# Mutations at the interface of a minibinder with a bacterial DUF503 protein

The binder covered a β-sheet surface of its target, a bacterial DUF503 domain-containing protein. This surface was largely hydrophobic, with charged side chains on its last strand and on a neighbouring helix. The binder, a 66-residue minibinder, lay against it with its second and third helices.

Target sequence: MTIGLLQVEMLLLETRSLKDKRSVLSRIKNLIRKKFNVAVAELKYGDQWGRTLLGITTLGNDSKIVHQTLGRAEELLEEQIGIQIISRKVELF

Starting binder sequence: MSEEERELERLKRAVRRAADRNLPRSLREKAREAVEQARSLEKVRALQAFVHIYVEAQAEEEAESQ

This is the structural model for those sequences.
Amino acid sequence: MTIGLLQVEMLLLETRSLKDKRSVLSRIKNLIRKKFNVAVAELKYGDQWGRTLLGITTLGNDSKIVHQTLGRAEELLEEQIGIQIISRKVELF
Amino acid sequence: MSEEERELERLKRAVRRAADRNLPRSLREKAREAVEQARSLEKVRALQAFVHIYVEAQAEEEAESQ
Repeated sequence: MTIGLLQVEMLLLETRSLKDKRSVLSRIKNLIRKKFNVAVAELKYGDQWGRTLLGITTLGNDSKIVHQTLGRAEELLEEQIGIQIISRKVELF
Repeated sequence: MSEEERELERLKRAVRRAADRNLPRSLREKAREAVEQARSLEKVRALQAFVHIYVEAQAEEEAESQ
């Protein structure tokens, strides 16, 4: 069994309040969960409305599939209008 | 032991306790092994993040089933 963790730091370019941030993140998290068998949570910057560190994790028996799933989740994030990925890191356990 | 090594051991203990409290039995052994093998603060912080995400996902699933 392999545990995969993707951490993606993003700027939220169109948010103007913490309420806006919560709405945008809810939409993004729902999109990712719909497409991929992953769990998603905000890990950092909850008190800032223009920035987030999003954590995405998945489990599997094949580490190549785990890594591919996280890569596809990152690609979906890159496609979203109004966000800019500024760093990313993948860990497998 | 250096300051960094002391901080690493403190964080490992915290993450082990969080994993034992919050993960199902099937994941606890994998989590303990990963914490034991970690050699940097960065790696242990990643494991802490995994536990956090898992707990949040479990809470969401339980809310939906009620």

All structures and changes in binding came from computation, not from experiment. Each variant was built from and compared with the reference, the best design at that point.

In the starting model, binder F50 and I53 lay on the sheet, while binder K30, A34, K43 and L47 gathered around the target's C-terminal F93. Binder E42, K43 and E60 formed salt bridges with target K89, E91 and R33, respectively.

## H52K

H52K, in the third helix, was predicted to be tolerated, with no clear change in binding. The histidine had rested against target L43. The lysine kept that contact and added a hydrogen bond to the L43 backbone, but the cost of ordering a flexible side chain may have cancelled any benefit. The starting design remained the reference.

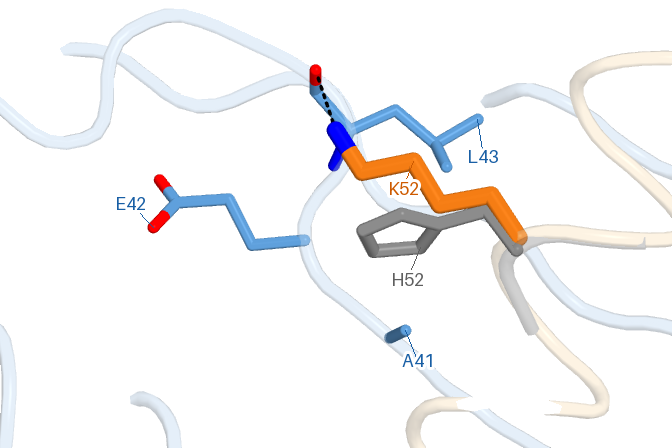
Binder H52K beside target A41, E42 and L43, with the old side chain in gray, the new one in orange and target residues in blue. Dashes in these pictures mark polar contacts in a single prediction; the text follows the consensus of the predictions, so the two can differ.

## A46F

The A46F variant was predicted to bind more weakly. In the third helix, the alanine had touched only target E91, whereas the phenylalanine also reached L5, Q7 and K89. Elsewhere, binder A57 gained contact with target A39, but binder L27 and K30 drew away from target M1, and K30 stopped packing against target F93. The ring may have been too bulky to fit without displacing the second helix, and it was not retained.

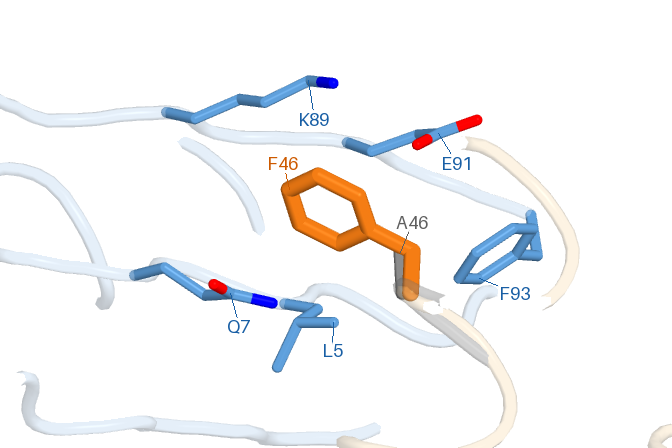
Binder A46F with target L5, Q7, K89, E91 and F93.

## A46V

A46V, at the same position, underperformed the reference in silico. Valine met target L5 and F93 as well as E91, but contacts were lost between binder L27 and target M1, binder E42 and target K89, and binder F50 and target L59. Both larger residues thus gained local contacts at the expense of others, suggesting that there was little room between helix and sheet here. The reference kept its alanine.

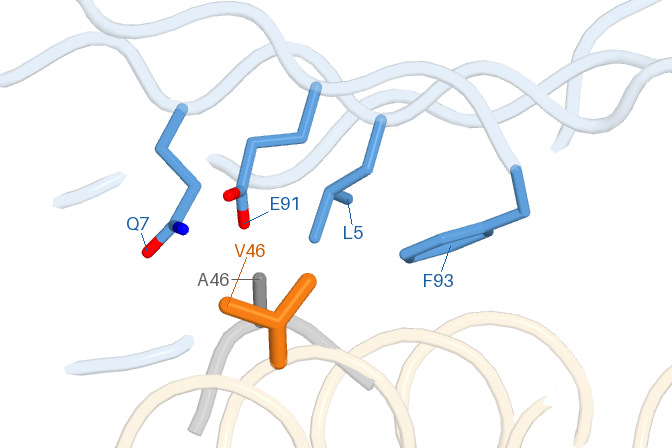
Binder A46V with target L5, Q7, E91 and F93.

## A57N

A57N was predicted to bind more tightly. The alanine, late in the third helix, had only grazed target A39. Asparagine settled against A39 and formed hydrogen bonds to target R33 and the backbone of target V40. Binder A46 also gained contact with target F93, while binder A49 lost target L43. An amide can both donate and accept hydrogen bonds, which probably suited this spot between a strand backbone and an arginine. This variant became the reference.

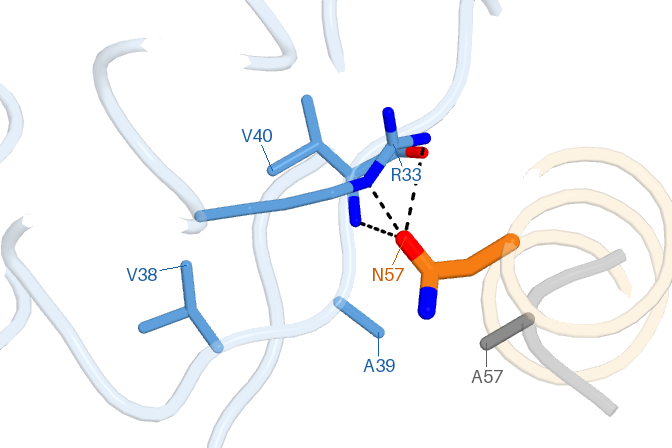
Binder A57N with target R33, V38, A39 and V40.

## A34Q

Predicted binding was essentially unchanged by A34Q, in the second helix. Glutamine lay against target F93, as alanine had, and found no new partner for its amide. The hydrogen bond from binder K30 to the backbone of target F93 was lost. The position appeared to have room for a longer side chain, but the reference stayed as it was.

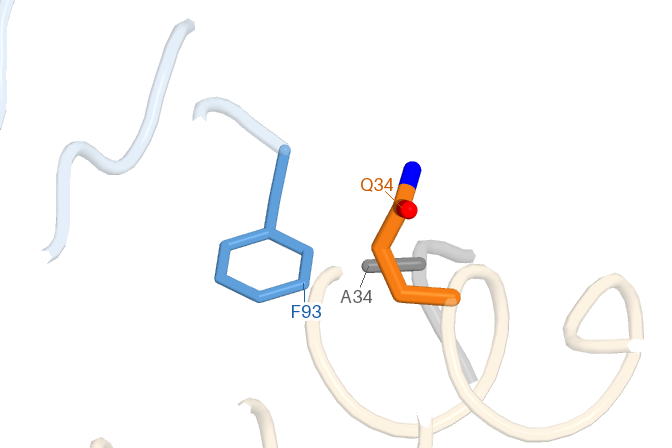
Binder A34Q beside target F93.

## I53L

The I53L variant was predicted to bind far worse. From the third helix, the isoleucine had fitted into a patch formed by target A39, V40, A41, L43, G55 and T57. Leucine reached all of these except L43, which also lost contact with binder H52. The hydrogen bond from binder K30 to the target M1 backbone and the salt bridge from binder E42 to target K89 disappeared too. Because leucine and isoleucine differ only in branching, the large penalty pointed to a need for shape as well as hydrophobicity. I53 was kept.

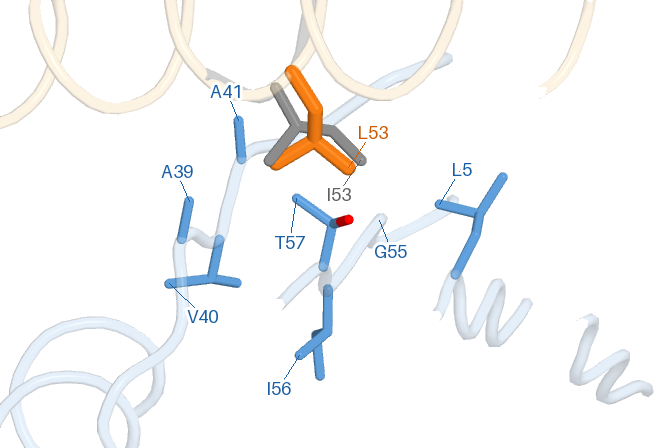
Binder I53L over the sheet around target A39, V40, A41, G55 and T57.

## I53Q

I53Q was predicted to be severely damaging. The variant could not be placed reliably on the target, so its contacts were unknown. A plausible cause was that a polar amide would have to shed water to occupy the largely nonpolar patch around target A39, A41 and L43, while also lacking the shape of isoleucine. The mutation was discarded.

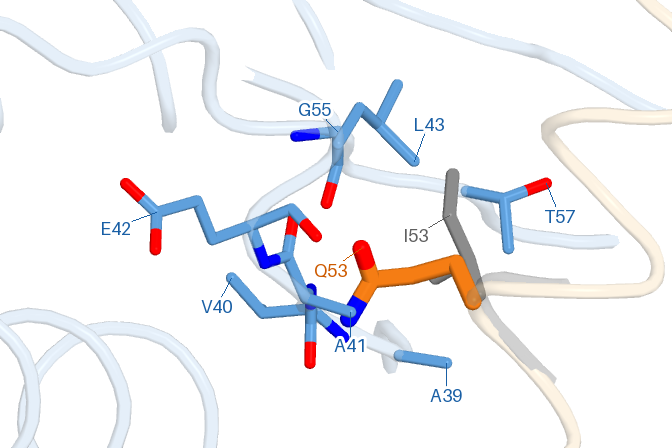
Binder I53Q, laid onto the reference pose, with target residues including A39, A41, L43 and T57.

## K43M/I53V/N57A

Together, K43M, I53V and N57A underperformed in silico. Methionine leaned on target F93 as lysine had, and valine, which is β-branched like isoleucine, touched the same sheet residues as its predecessor. Alanine at position 57 kept contact with target A39 but gave up the hydrogen bonds to target R33 and V40. That reversal of an earlier gain probably contributed, although the effects of the three mutations could not be separated. None was carried forward.

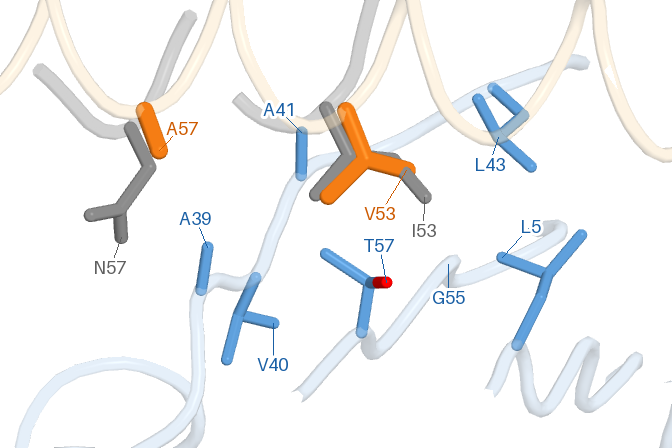
Binder I53V and N57A with target L5, A39, V40, A41, L43, G55 and T57.

## K43R

K43R, early in the third helix, outperformed the reference in silico. Lysine had lain against target F93; arginine did the same and added a hydrogen bond to the backbone of target L92. Binder A49 also regained contact with target L43. Since the charge was unchanged, the benefit likely came from the longer reach and additional donors of the guanidinium group. The new reference carried K43R/A57N.

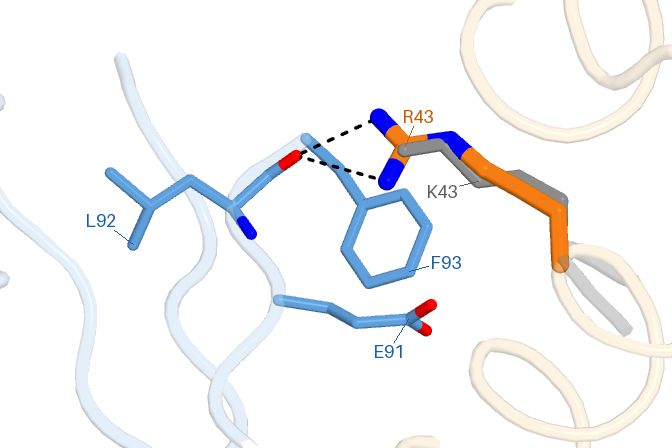
Binder K43R with target E91, L92 and F93.

## A49L/E56Y/E61D

Weaker binding was predicted for A49L/E56Y/E61D, all in the third helix. Leucine kept the alanine's contact with target L43 and extended to L5, and tyrosine replaced glutamate against target A41. Aspartate formed a salt bridge with target R33, which binder E61 had only brushed. Binder R43 gained a salt bridge with target E91, while binder H52 lost target L43. These mostly added contacts did not explain the result, and no single mutation could be blamed. The set was dropped.

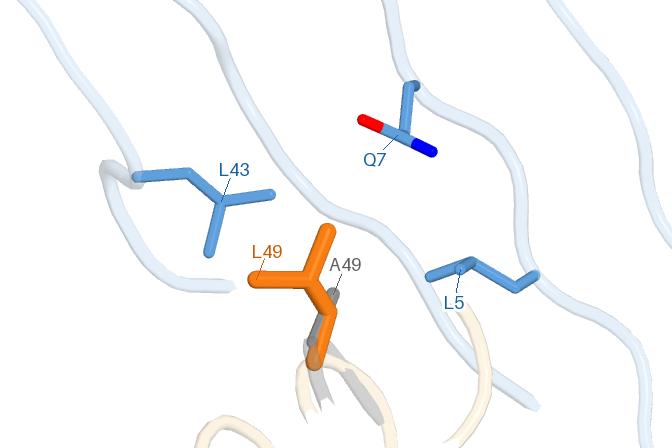
Binder A49L with target L5, Q7 and L43.

## K30F

K30F was predicted to be damaging. This second-helix lysine had touched target M1 and I3 and formed hydrogen bonds to the backbones of M1 and F93, linking the two ends of the target chain. Phenylalanine contacted all three residues, but its ring could not supply those bonds. The site therefore seemed to favor a hydrogen-bond donor over a purely hydrophobic group, and the reference was unchanged.

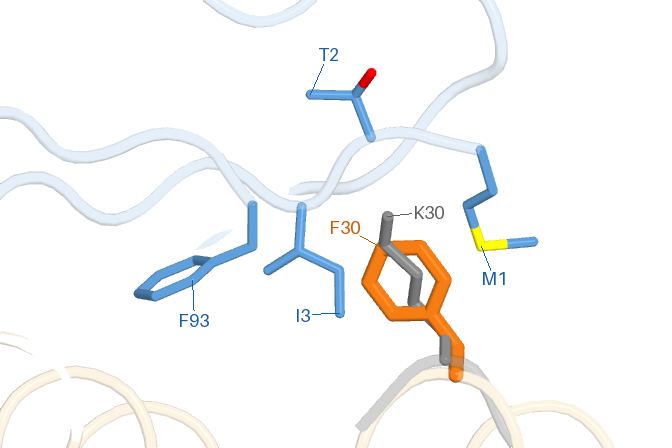
Binder K30F with target M1, T2, I3 and F93.

## L41V

L41V was neutral in silico. Neither leucine nor valine at this third-helix position made lasting contact with the target, consistent with the lack of effect. The salt bridge between neighbouring binder E42 and target K89 was lost without evident cost, suggesting that it contributed little. The mutation was not adopted.

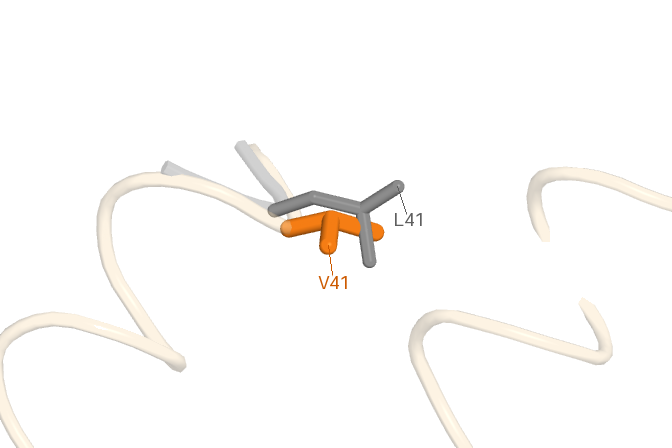
Binder L41V, with no target residue near enough to be drawn.

## E64L

The E64L variant was predicted to bind about as well as the reference. Near the binder's C-terminus, glutamate had made only glancing contact with target N30 and R33, and leucine merely skimmed N30. The position was probably too peripheral for either charge or hydrophobicity to matter much. E64 stayed in place.

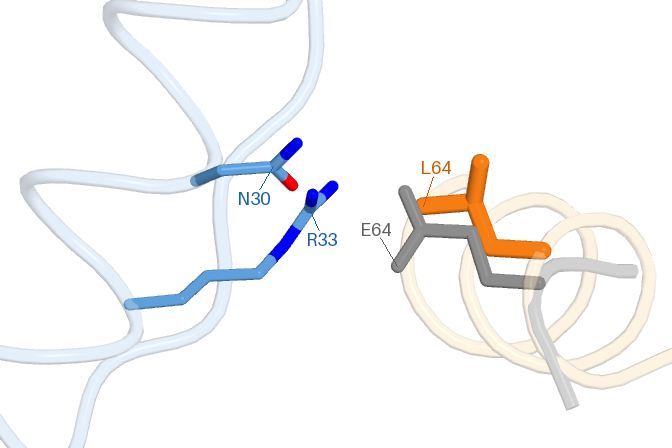
Binder E64L with target N30 and R33.

## E42D/L47D/E60N

The combination E42D/L47D/E60N was predicted to bind far more weakly. No dependable model of the complex emerged, leaving only the old contacts to interpret. In the reference, binder L47 had rested on target F93, binder E42 had paired with target K89, and binder E60 had formed salt bridges with target K29 and R33. Placing a carboxylate against an aromatic ring and removing the charge at position 60 were both plausible costs, as was shortening residue 42, but none was tested alone. The variant was rejected.

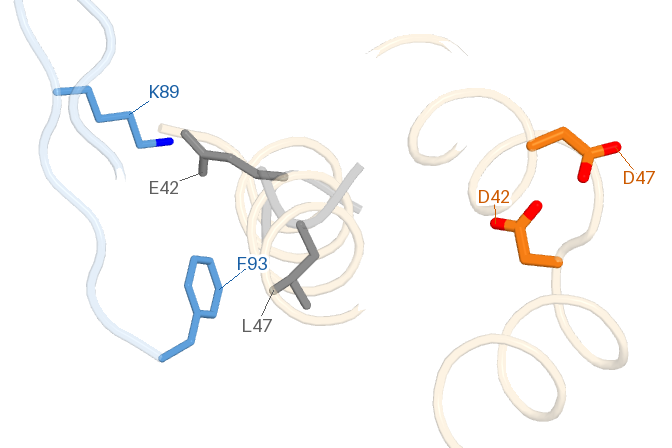
Binder L47D and E42D, laid onto the reference pose, with target K89 and F93.

## K30H/A34Q/A46G

K30H/A34Q/A46G was predicted to be advantageous. Histidine preserved the lysine's contacts with target M1 and I3 and its hydrogen bond to the F93 backbone, though not the bond to M1. Glutamine took over the alanine's contact with target F93. Binder A46 had also rested on F93, whereas glycine lay only lightly against target L5, E91 and F93. Elsewhere, binder L27 gained contact with target I3.

Glycine may have let the binder settle more closely, in keeping with the penalties for larger residues at position 46, and A34Q alone had earlier been neutral. Even so, the gain could not be assigned to any one mutation. All three entered the reference.

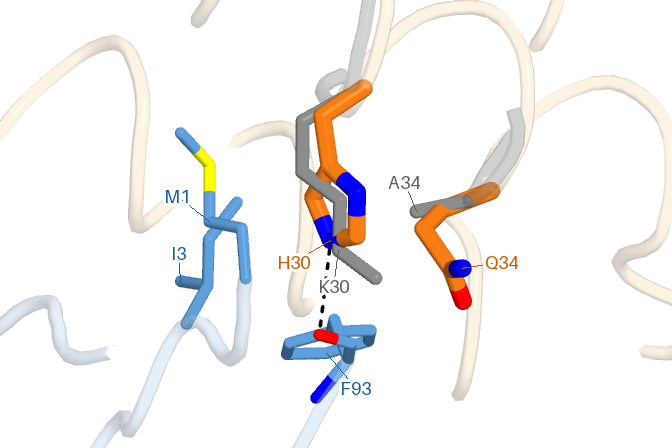
Binder K30H and A34Q with target M1, I3 and F93.

## N57Q

N57Q was predicted to be tolerated, without a gain. The longer amide kept the hydrogen bond to target R33 and the contact with target A39. It lost the bond to the target V40 backbone but lay against R33, which may have compensated. Asparagine was retained.

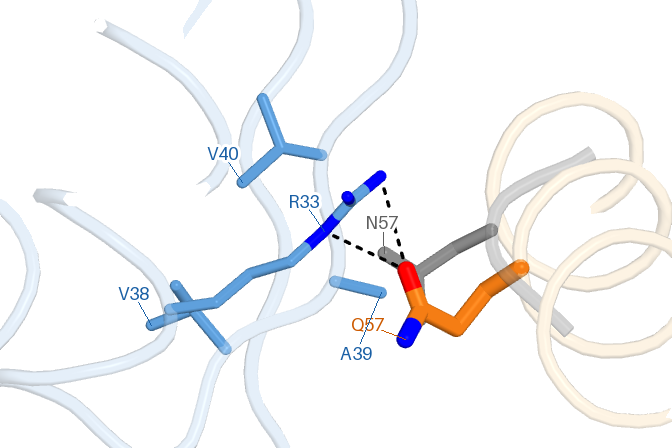
Binder N57Q with target R33, V38, A39 and V40.

## The resulting design: K30H/A34Q/K43R/A46G/A57N

The best design carried K30H/A34Q/K43R/A46G/A57N. It was predicted to bind far better than the starting design, and its interface was modelled with confidence.

Final binder sequence: MSEEERELERLKRAVRRAADRNLPRSLREHAREQVEQARSLERVRGLQAFVHIYVENQAEEEAESQ

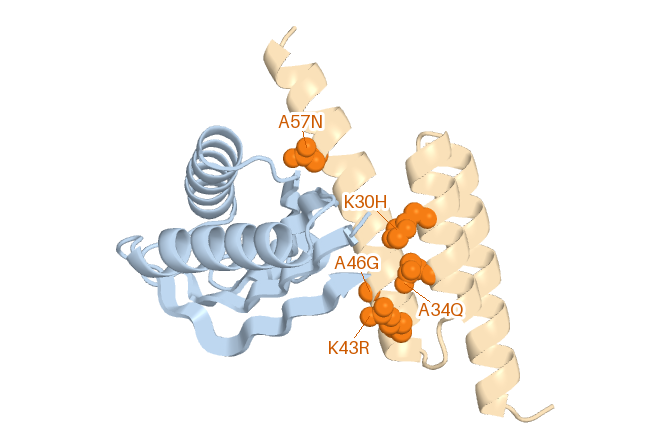
The whole final complex, with the target in pale blue, the binder in pale orange and side chains that differ from the start as orange spheres.

The predictions favored a closely fitted hydrophobic centre, with isoleucine at binder position 53 on the sheet around target A39, A41, L43 and T57. Binder L27 and F50 covered target I3 and L59, and binder L47 met target F93, although none of these was varied on its own. Position 46 appeared to need a small residue, alanine or glycine.

Around that centre, the predictions favored side chains able to hydrogen-bond to the target: arginine at binder position 43 for the L92 backbone, histidine or lysine at 30 for the F93 backbone, and asparagine or glutamine at 57 for R33. Binder E60 and E61 complemented the basic residues of the target helix, while positions 34, 41, 52 and 64 accepted the substitutions tried. The changes to avoid, according to the models, were leucine or glutamine at 53, added bulk at 46 and phenylalanine at 30. Less certainly, they also argued against a charge at 47 or the loss of one at 60.